# Tuning a helical minibinder against a bacterial DUF4252 protein

The target is a bacterial protein containing a DUF4252 domain, and the sequence here may be just one domain of it. Its site combines a patch of strands with neighbouring helices and loops, mixing hydrophobic and charged side chains.

Target sequence: MKKYLFGIMVFLVSTMLVQAAESADELAKKTAGDFLDAFKSNKIEAAMKIASTPFYIKNRDLIKDKAELEKHFTEEFKKNAGKVNNLTHSVKEIHSFENIKEKINEDKEKINEVLKDGDRVVLLEVKIGDKEMTVAIAVALRQGKASVVGVSKVSEK

Starting binder, 89 residues: SMTLDEFLEKLRPYFDDDDYEEVVRKIQHILDASGDSVEDVSQDRFALLLLVESLDLPEEDRQKVKDLVEEFAESRRAERKAKKKAKQQ

Here is the predicted structure of the unmutated complex.
Amino acid sequence: MKKYLFGIMVFLVSTMLVQAAESADELAKKTAGDFLDAFKSNKIEAAMKIASTPFYIKNRDLIKDKAELEKHFTEEFKKNAGKVNNLTHSVKEIHSFENIKEKINEDKEKINEVLKDGDRVVLLEVKIGDKEMTVAIAVALRQGKASVVGVSKVSEK
Amino acid sequence: SMTLDEFLEKLRPYFDDDDYEEVVRKIQHILDASGDSVEDVSQDRFALLLLVESLDLPEEDRQKVKDLVEEFAESRRAERKAKKKAKQQ
């Protein structure tokens, strides 16, 4: 009896961990896509509901103030208004932060401030007209809720 | 296909000697942490692209270096798939 009970318990725990990981992946992909949709549609309020501070952007200090983040999104969305109406995106890859954390050479301190083990980095192919680029969106997962905590361009064609 | 040595040699013209040595060191660090799976190739590719994005390069050179990273990653991916297929036969 104890042998079978232990085996059943290990199996049940393993199944629950796989389902939680798959659910986290799907939530992160949706959250990243929703953020890009807000950008596409110039919906600053929607972007602010998805985003959290501290927020990472390459080559600047972390944005720790929500009002500053809203100002940043307002400026970026206004700059691109009317230029991204045909934006499409698709998920190319998703990485658990713990699997890439030790491979990151740049901005390690800033990135570790916004991401922790279990969080996701979603790589999306983004197309705007004839332009193609790969964008990385950092998604923090906290108690079943997801938020965008960073954006970086990874490549452009 | 492109080997690591070929990749590193193709990178050399974009950097002076000191910058090249540091970039190679960072690339080696990424690859030393890598396992043998296709997923590891994807993780390495992402890390390499982030590294290149951080470099102080003219934009046209940055794009050429990113293209080399993509070519290298595709060669590694193909090698891993061929190795897996050979084991299944």

None of these binders has been made or assayed, so every structure and binding effect is a prediction. Each design modifies the current lead, initially the starting binder, whose second, third and fourth helices meet the target.

## L to Q at position 50, K to Q at position 66

Binder L50 grazes target I104, S152 and V154, while binder K66 hydrogen-bonds to the target's V154 backbone and rests on S155. The variant is predicted to bind better and becomes the current lead. Q50 makes only light contacts, and Q66 keeps S155 but loses the hydrogen bond. Shedding positive charge may suit this lysine-rich site, though neither mutation is tested alone.

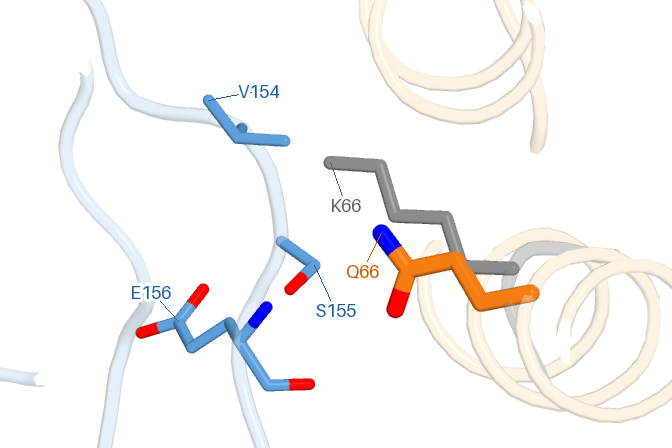
K to Q at position 66 near target V154, S155 and E156, with the old side chain gray, the new one orange and target residues blue. Here and below, any dashes link polar atoms that lie close in one sampled model; the text follows the consensus of the predictions, so the two can differ.

## I to H at position 30, F to V at position 46, Q to R at position 50

Binder I30 rests on target K103, and binder Q50 brushes the strand around K153. Binder F46 covers target H95, I100, V121, L123, A136 and V154. This variant behaves as a severely compromised binder in the model, so the lead stands. No reliable pose emerges. Valine probably underfills the hydrophobic patch, and arginine may repel nearby lysines.

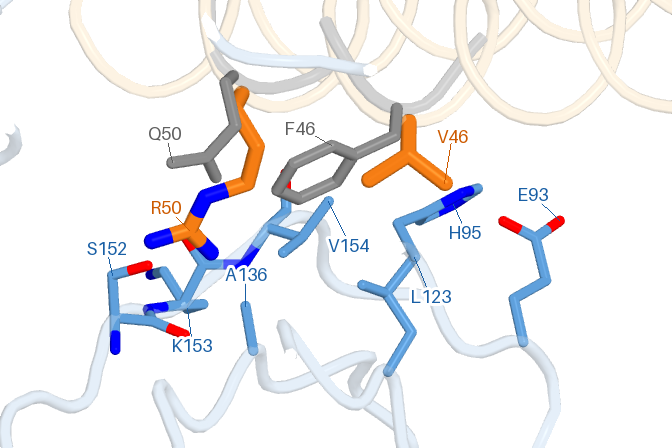
F to V at position 46 and Q to R at position 50, overlaid on the earlier pose near target L123, A136, K153 and V154.

## A to F at position 47, E to Q at position 53

Binder A47 hardly reaches target K103. Binder E53 forms a salt bridge with target K153 and a backbone hydrogen bond with K58. Here the mutations sharply lower predicted binding and are dropped. F47 packs against target I100, K103 and I104, while binder F46 loses H95 and I100. Q53 lies on target K153 and V154 without either polar link, a loss that may outweigh the added packing.

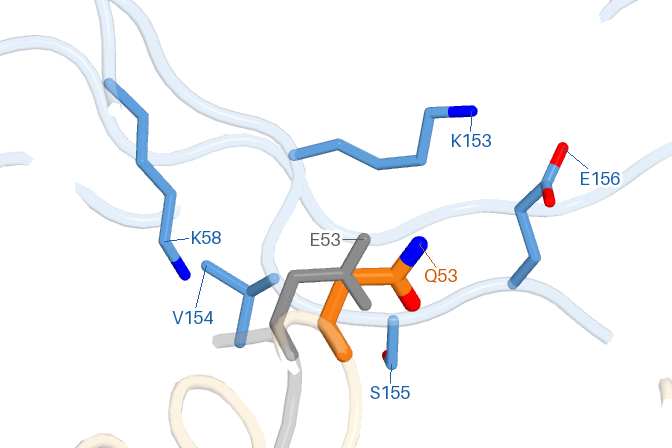
E to Q at position 53 near target K58, K153 and V154.

## K to E at position 26, D to N at position 40, F to P at position 46

Binder K26 contacts target N105 and pairs with E106, binder D40 pairs with target K103, and F46 fills the hydrophobic patch. The variant is expected to bind far worse and is discarded. It has no dependable pose. Reversing one charge, neutralizing another and putting proline into a helix could each contribute.

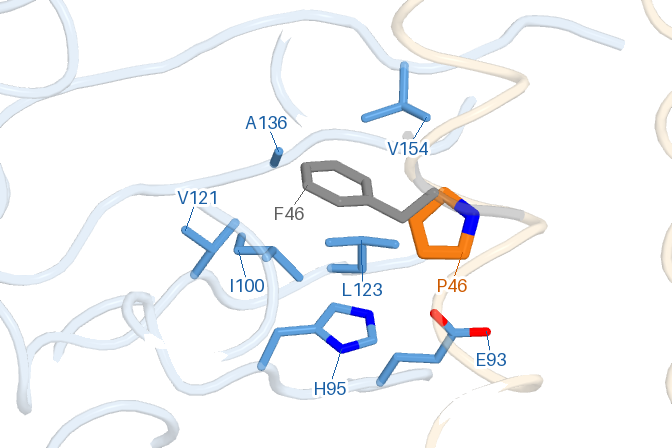
F to P at position 46, overlaid on the earlier pose near target V121, L123, A136 and V154.

## A to F at position 47, S to D at position 54

Binder A47 skims target K103, and binder S54 rests on target E106. The modelled variant behaves as roughly equivalent to the current lead, which stays. F47 again packs on target I100, K103 and I104, and D54 forms a salt bridge with target K58. Losses may offset these gains: binder F46 leaves H95 and I100, and binder I30 leaves K103.

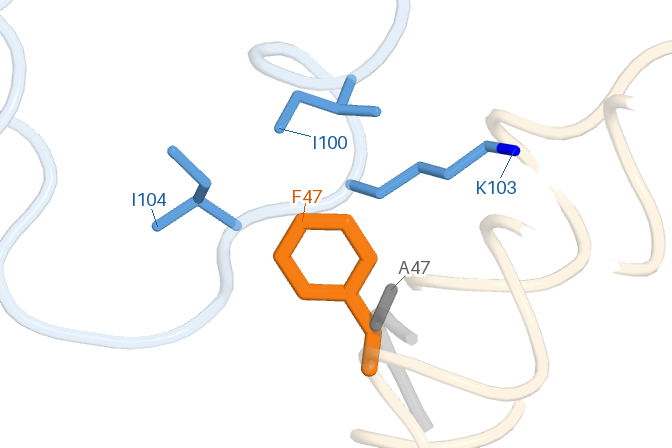
A to F at position 47 near target I100, K103 and I104.

## A to Q at position 33, A to R at position 47

Both binder alanines face target K103, A33 packing against it and A47 just reaching it. Here predicted binding falls steeply, and neither mutation is kept. The model cannot place the binder with confidence. Glutamine may crowd a tight spot, and arginine would put positive charge beside the lysine.

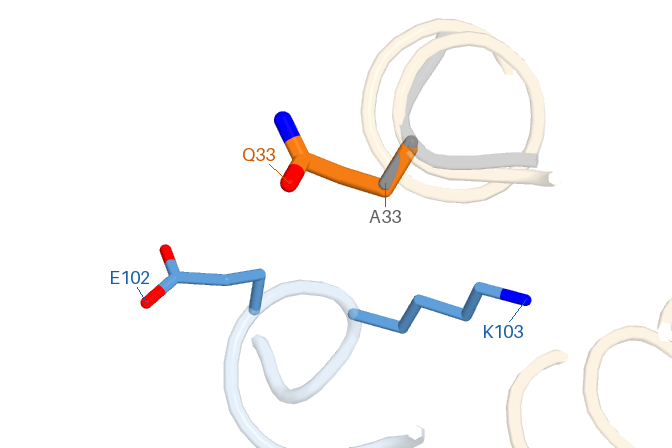
A to Q at position 33, overlaid on the earlier pose near target E102 and K103.

## Q to S at position 43, A to F at position 47

Binder Q43 lies against target H95, I100 and K103, hydrogen-bonding to the lysine that binder A47 only grazes. The variant is predicted to bind better and becomes the current lead. S43 keeps the hydrogen bond, while F47 packs on target I100, K103 and I104. The smaller serine, one helical turn away, may make room for the ring, which brought no net gain with its earlier partners.

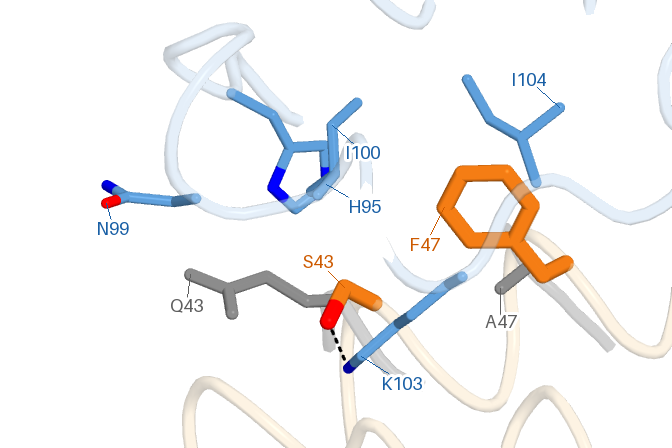
Q to S at position 43 and A to F at position 47 near target H95, I100, K103 and I104.

## S to A at position 42, E to A at position 74

Binder S42 hydrogen-bonds to target E93, and binder E74 has no lasting target contact. This variant behaves as a compromised binder in the prediction and is set aside. A42 only brushes target E93 and H95, and A74 stays clear. The missing hydroxyl is a plausible cause, though binder Q66 also loses a hydrogen bond it makes to the target's E156 backbone in the lead.

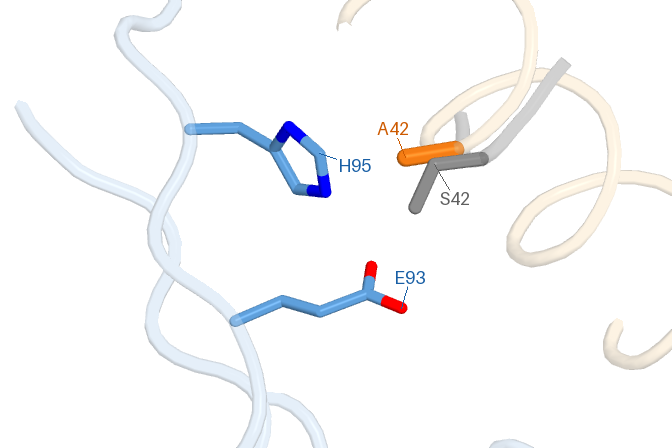
S to A at position 42 near target E93 and H95.

## S to E at position 34, Q to G at position 50

Binder S34 lightly touches target K103, and binder Q50 now hydrogen-bonds to target S152. Here computed binding drops greatly, leaving the lead unchanged. E34 finds no stable partner, G50 only grazes target V154, and binder K26 loses target N105 and E106. Glycine removes the hydrogen bond and may also loosen the helix.

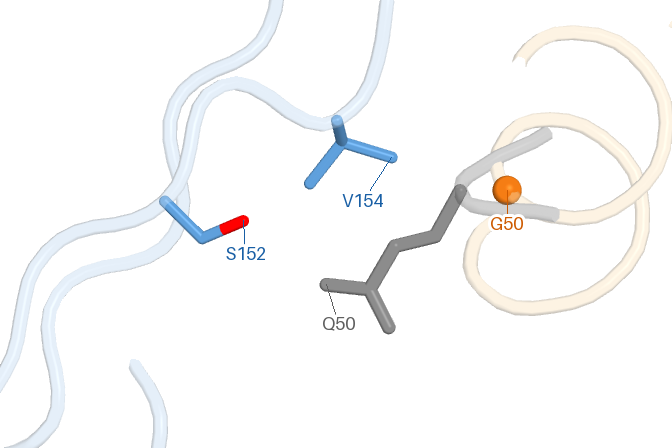
Q to G at position 50 near target S152 and V154.

## I to D at position 30, L to W at position 49

Binder I30 skims target K103 and N105, while binder L49 skims target V154 and S155. The variant is predicted to bind far worse and is rejected. No trustworthy pose is found. Such light contacts explain little, but aspartate might disturb the binder's own packing, and tryptophan might be too bulky.

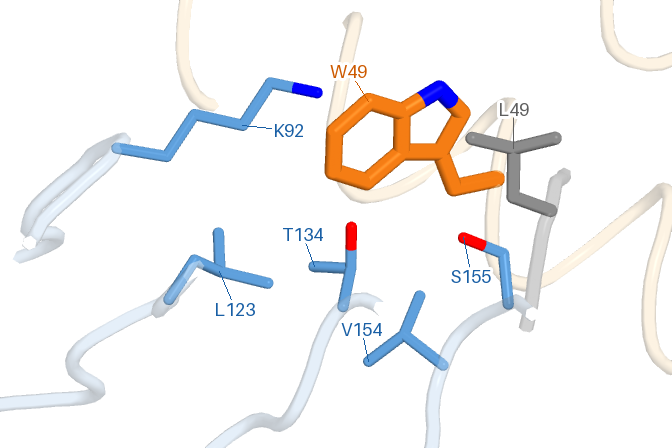
L to W at position 49, overlaid on the earlier pose near target L123, V154 and S155.

## E to Q at position 53, S to D at position 54, L to A at position 55

Binder E53 packs on target K153 and V154, pairing with the lysine but sitting near the like-charged E156. Binder S54 grazes target K58, and binder L55 has no steady contact. The variant behaves as an improved binder in the model and becomes the current lead.

Q53 adds packing on target S155 and a hydrogen bond to the E156 backbone. D54 pairs with target K58, and A55 stays off the interface. Moving the charge along one position probably relieves repulsion while retaining a salt bridge. The mutations at 53 and 54 each appeared earlier without a gain, so context seems to matter.

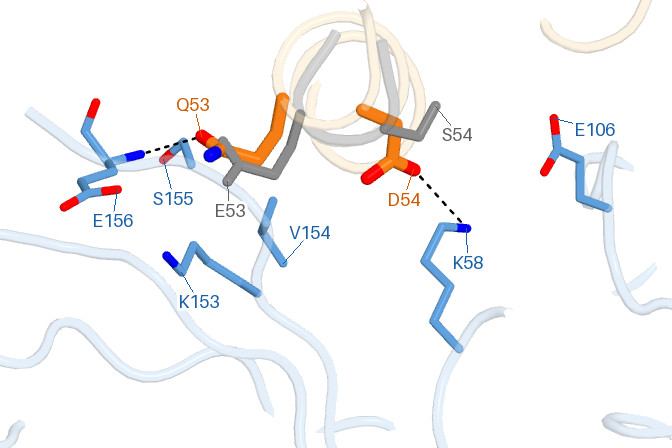
E to Q at position 53 and S to D at position 54 near target K58, K153 and E156.

## S to D at position 34, L to Y at position 49, Q to K at position 63

Binder S34 and L49 lightly touch target K103 and V154–S155, respectively. Binder Q63 hydrogen-bonds to the target's E156 backbone and rests on K157. Here the mutations lower predicted binding and are not retained. D34 pairs with target K103 and Y49 packs on S155, but K63 only grazes K157. Binder Q50 loses its hydrogen bond, and Q53 and D54 lose some packing, suggesting that tyrosine unsettles their helix.

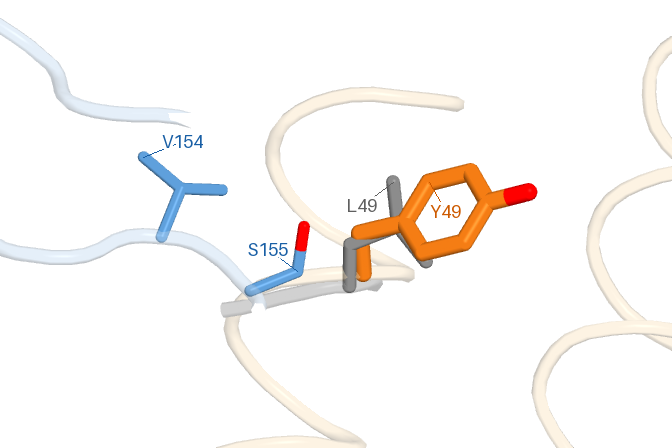
L to Y at position 49 near target V154 and S155.

## E to A at position 9, S to A at position 37, Q to A at position 63

Binder E9 and S37 make no steady target contact, whereas Q63 engages target E156 and K157. The variant is expected to bind about as well, and the lead stays. None of the alanines holds a contact, and binder Q66 also loses its bond to E156. These hydrogen bonds therefore look dispensable here.

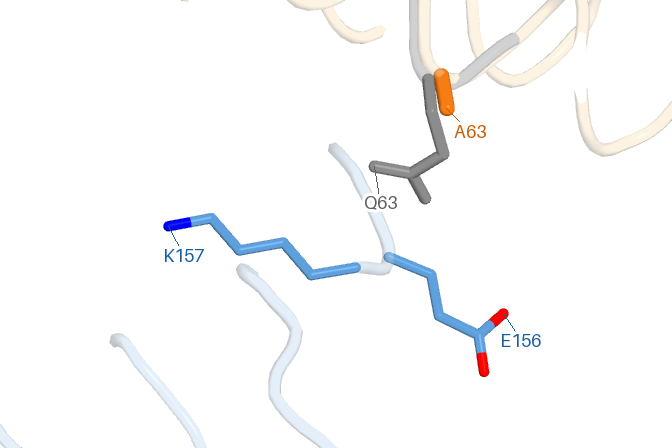
Q to A at position 63 near target E156 and K157.

## D to E at position 40, Q to V at position 66

Binder D40 holds target K103 by a salt bridge and a backbone hydrogen bond, and binder Q66 bonds to the target's E156 backbone. The modelled variant behaves as a heavily compromised binder and is dropped. E40 keeps only the backbone bond, V66 loses contact, and binder Q63 loses its hydrogen bond. Since the E156 bonds seemed dispensable, the longer acid's failure to pair with K103 is the likelier cause.

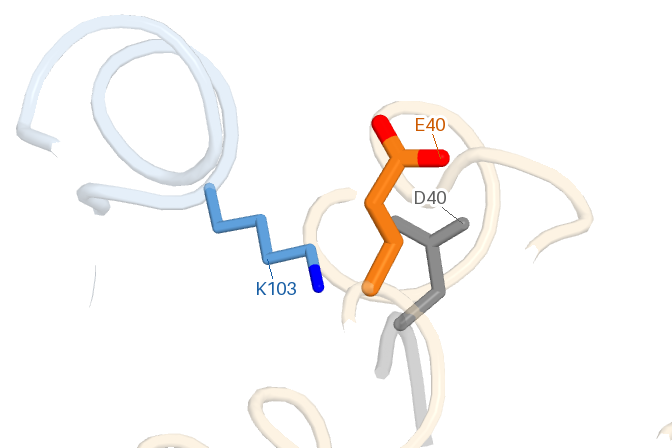
D to E at position 40 near target K103.

## D to A at position 44, Q to D at position 66

Binder D44 forms a salt bridge with target K103, and binder Q66 bonds to the target's E156 backbone. Here predicted binding falls sharply, and the lead is kept. A44 merely brushes K103, and binder D40 loses its backbone bond to it. D66 grazes target S155 and E156. A lost charge pair and an acid beside E156 probably outweigh the hydrogen bonds gained elsewhere.

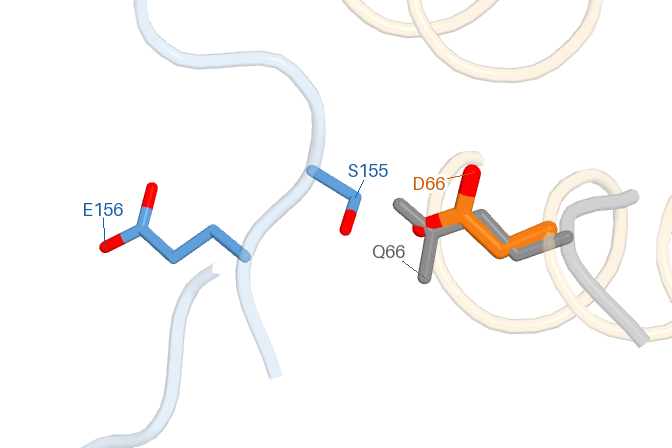
Q to D at position 66 near target S155 and E156.

## The final design and what the target wants

The best design overall carries binder S43, F47, Q50, Q53, D54, A55 and Q66. It is predicted to bind far better than the start, with a confidently modelled interface.

Final sequence: SMTLDEFLEKLRPYFDDDDYEEVVRKIQHILDASGDSVEDVSSDRFFLLQLVQDADLPEEDRQKVQDLVEEFAESRRAERKAKKKAKQQ

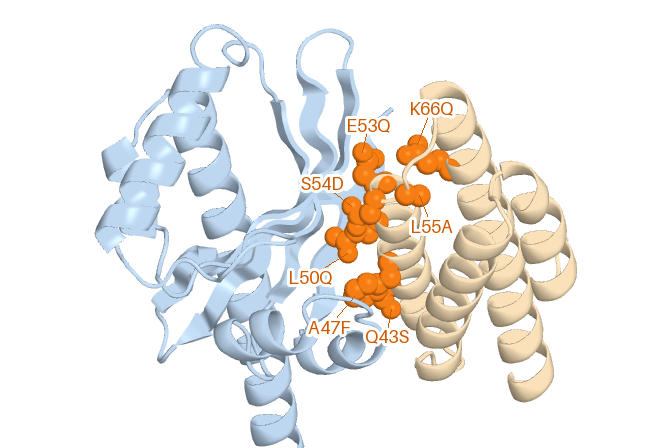
The final complex, with the target pale blue, the binder pale orange and side chains that differ from the start as orange spheres.

Most of the evidence comes from combined mutations, but the predictions favor an aromatic centre with a well-matched polar rim. Binder F46 covers target V121, L123, A136 and V154, while F47, helped by a small serine at 43, covers I100 and I104. Target K103 appears to want aspartates at binder positions 40 and 44, with a small alanine at 33.

Around the rim, the models favor binder K26 and R45 opposite target E106 and E93, D54 opposite target K58, and a hydroxyl at 42. Neutral glutamines suit binder positions 50, 53 and 66 along target S152 to E156, while 63 tolerates alanine. The predictions argue against replacing binder F46 or I30, enlarging L49, putting proline or glycine in the third helix, and placing like charges beside the target's lysines or E156.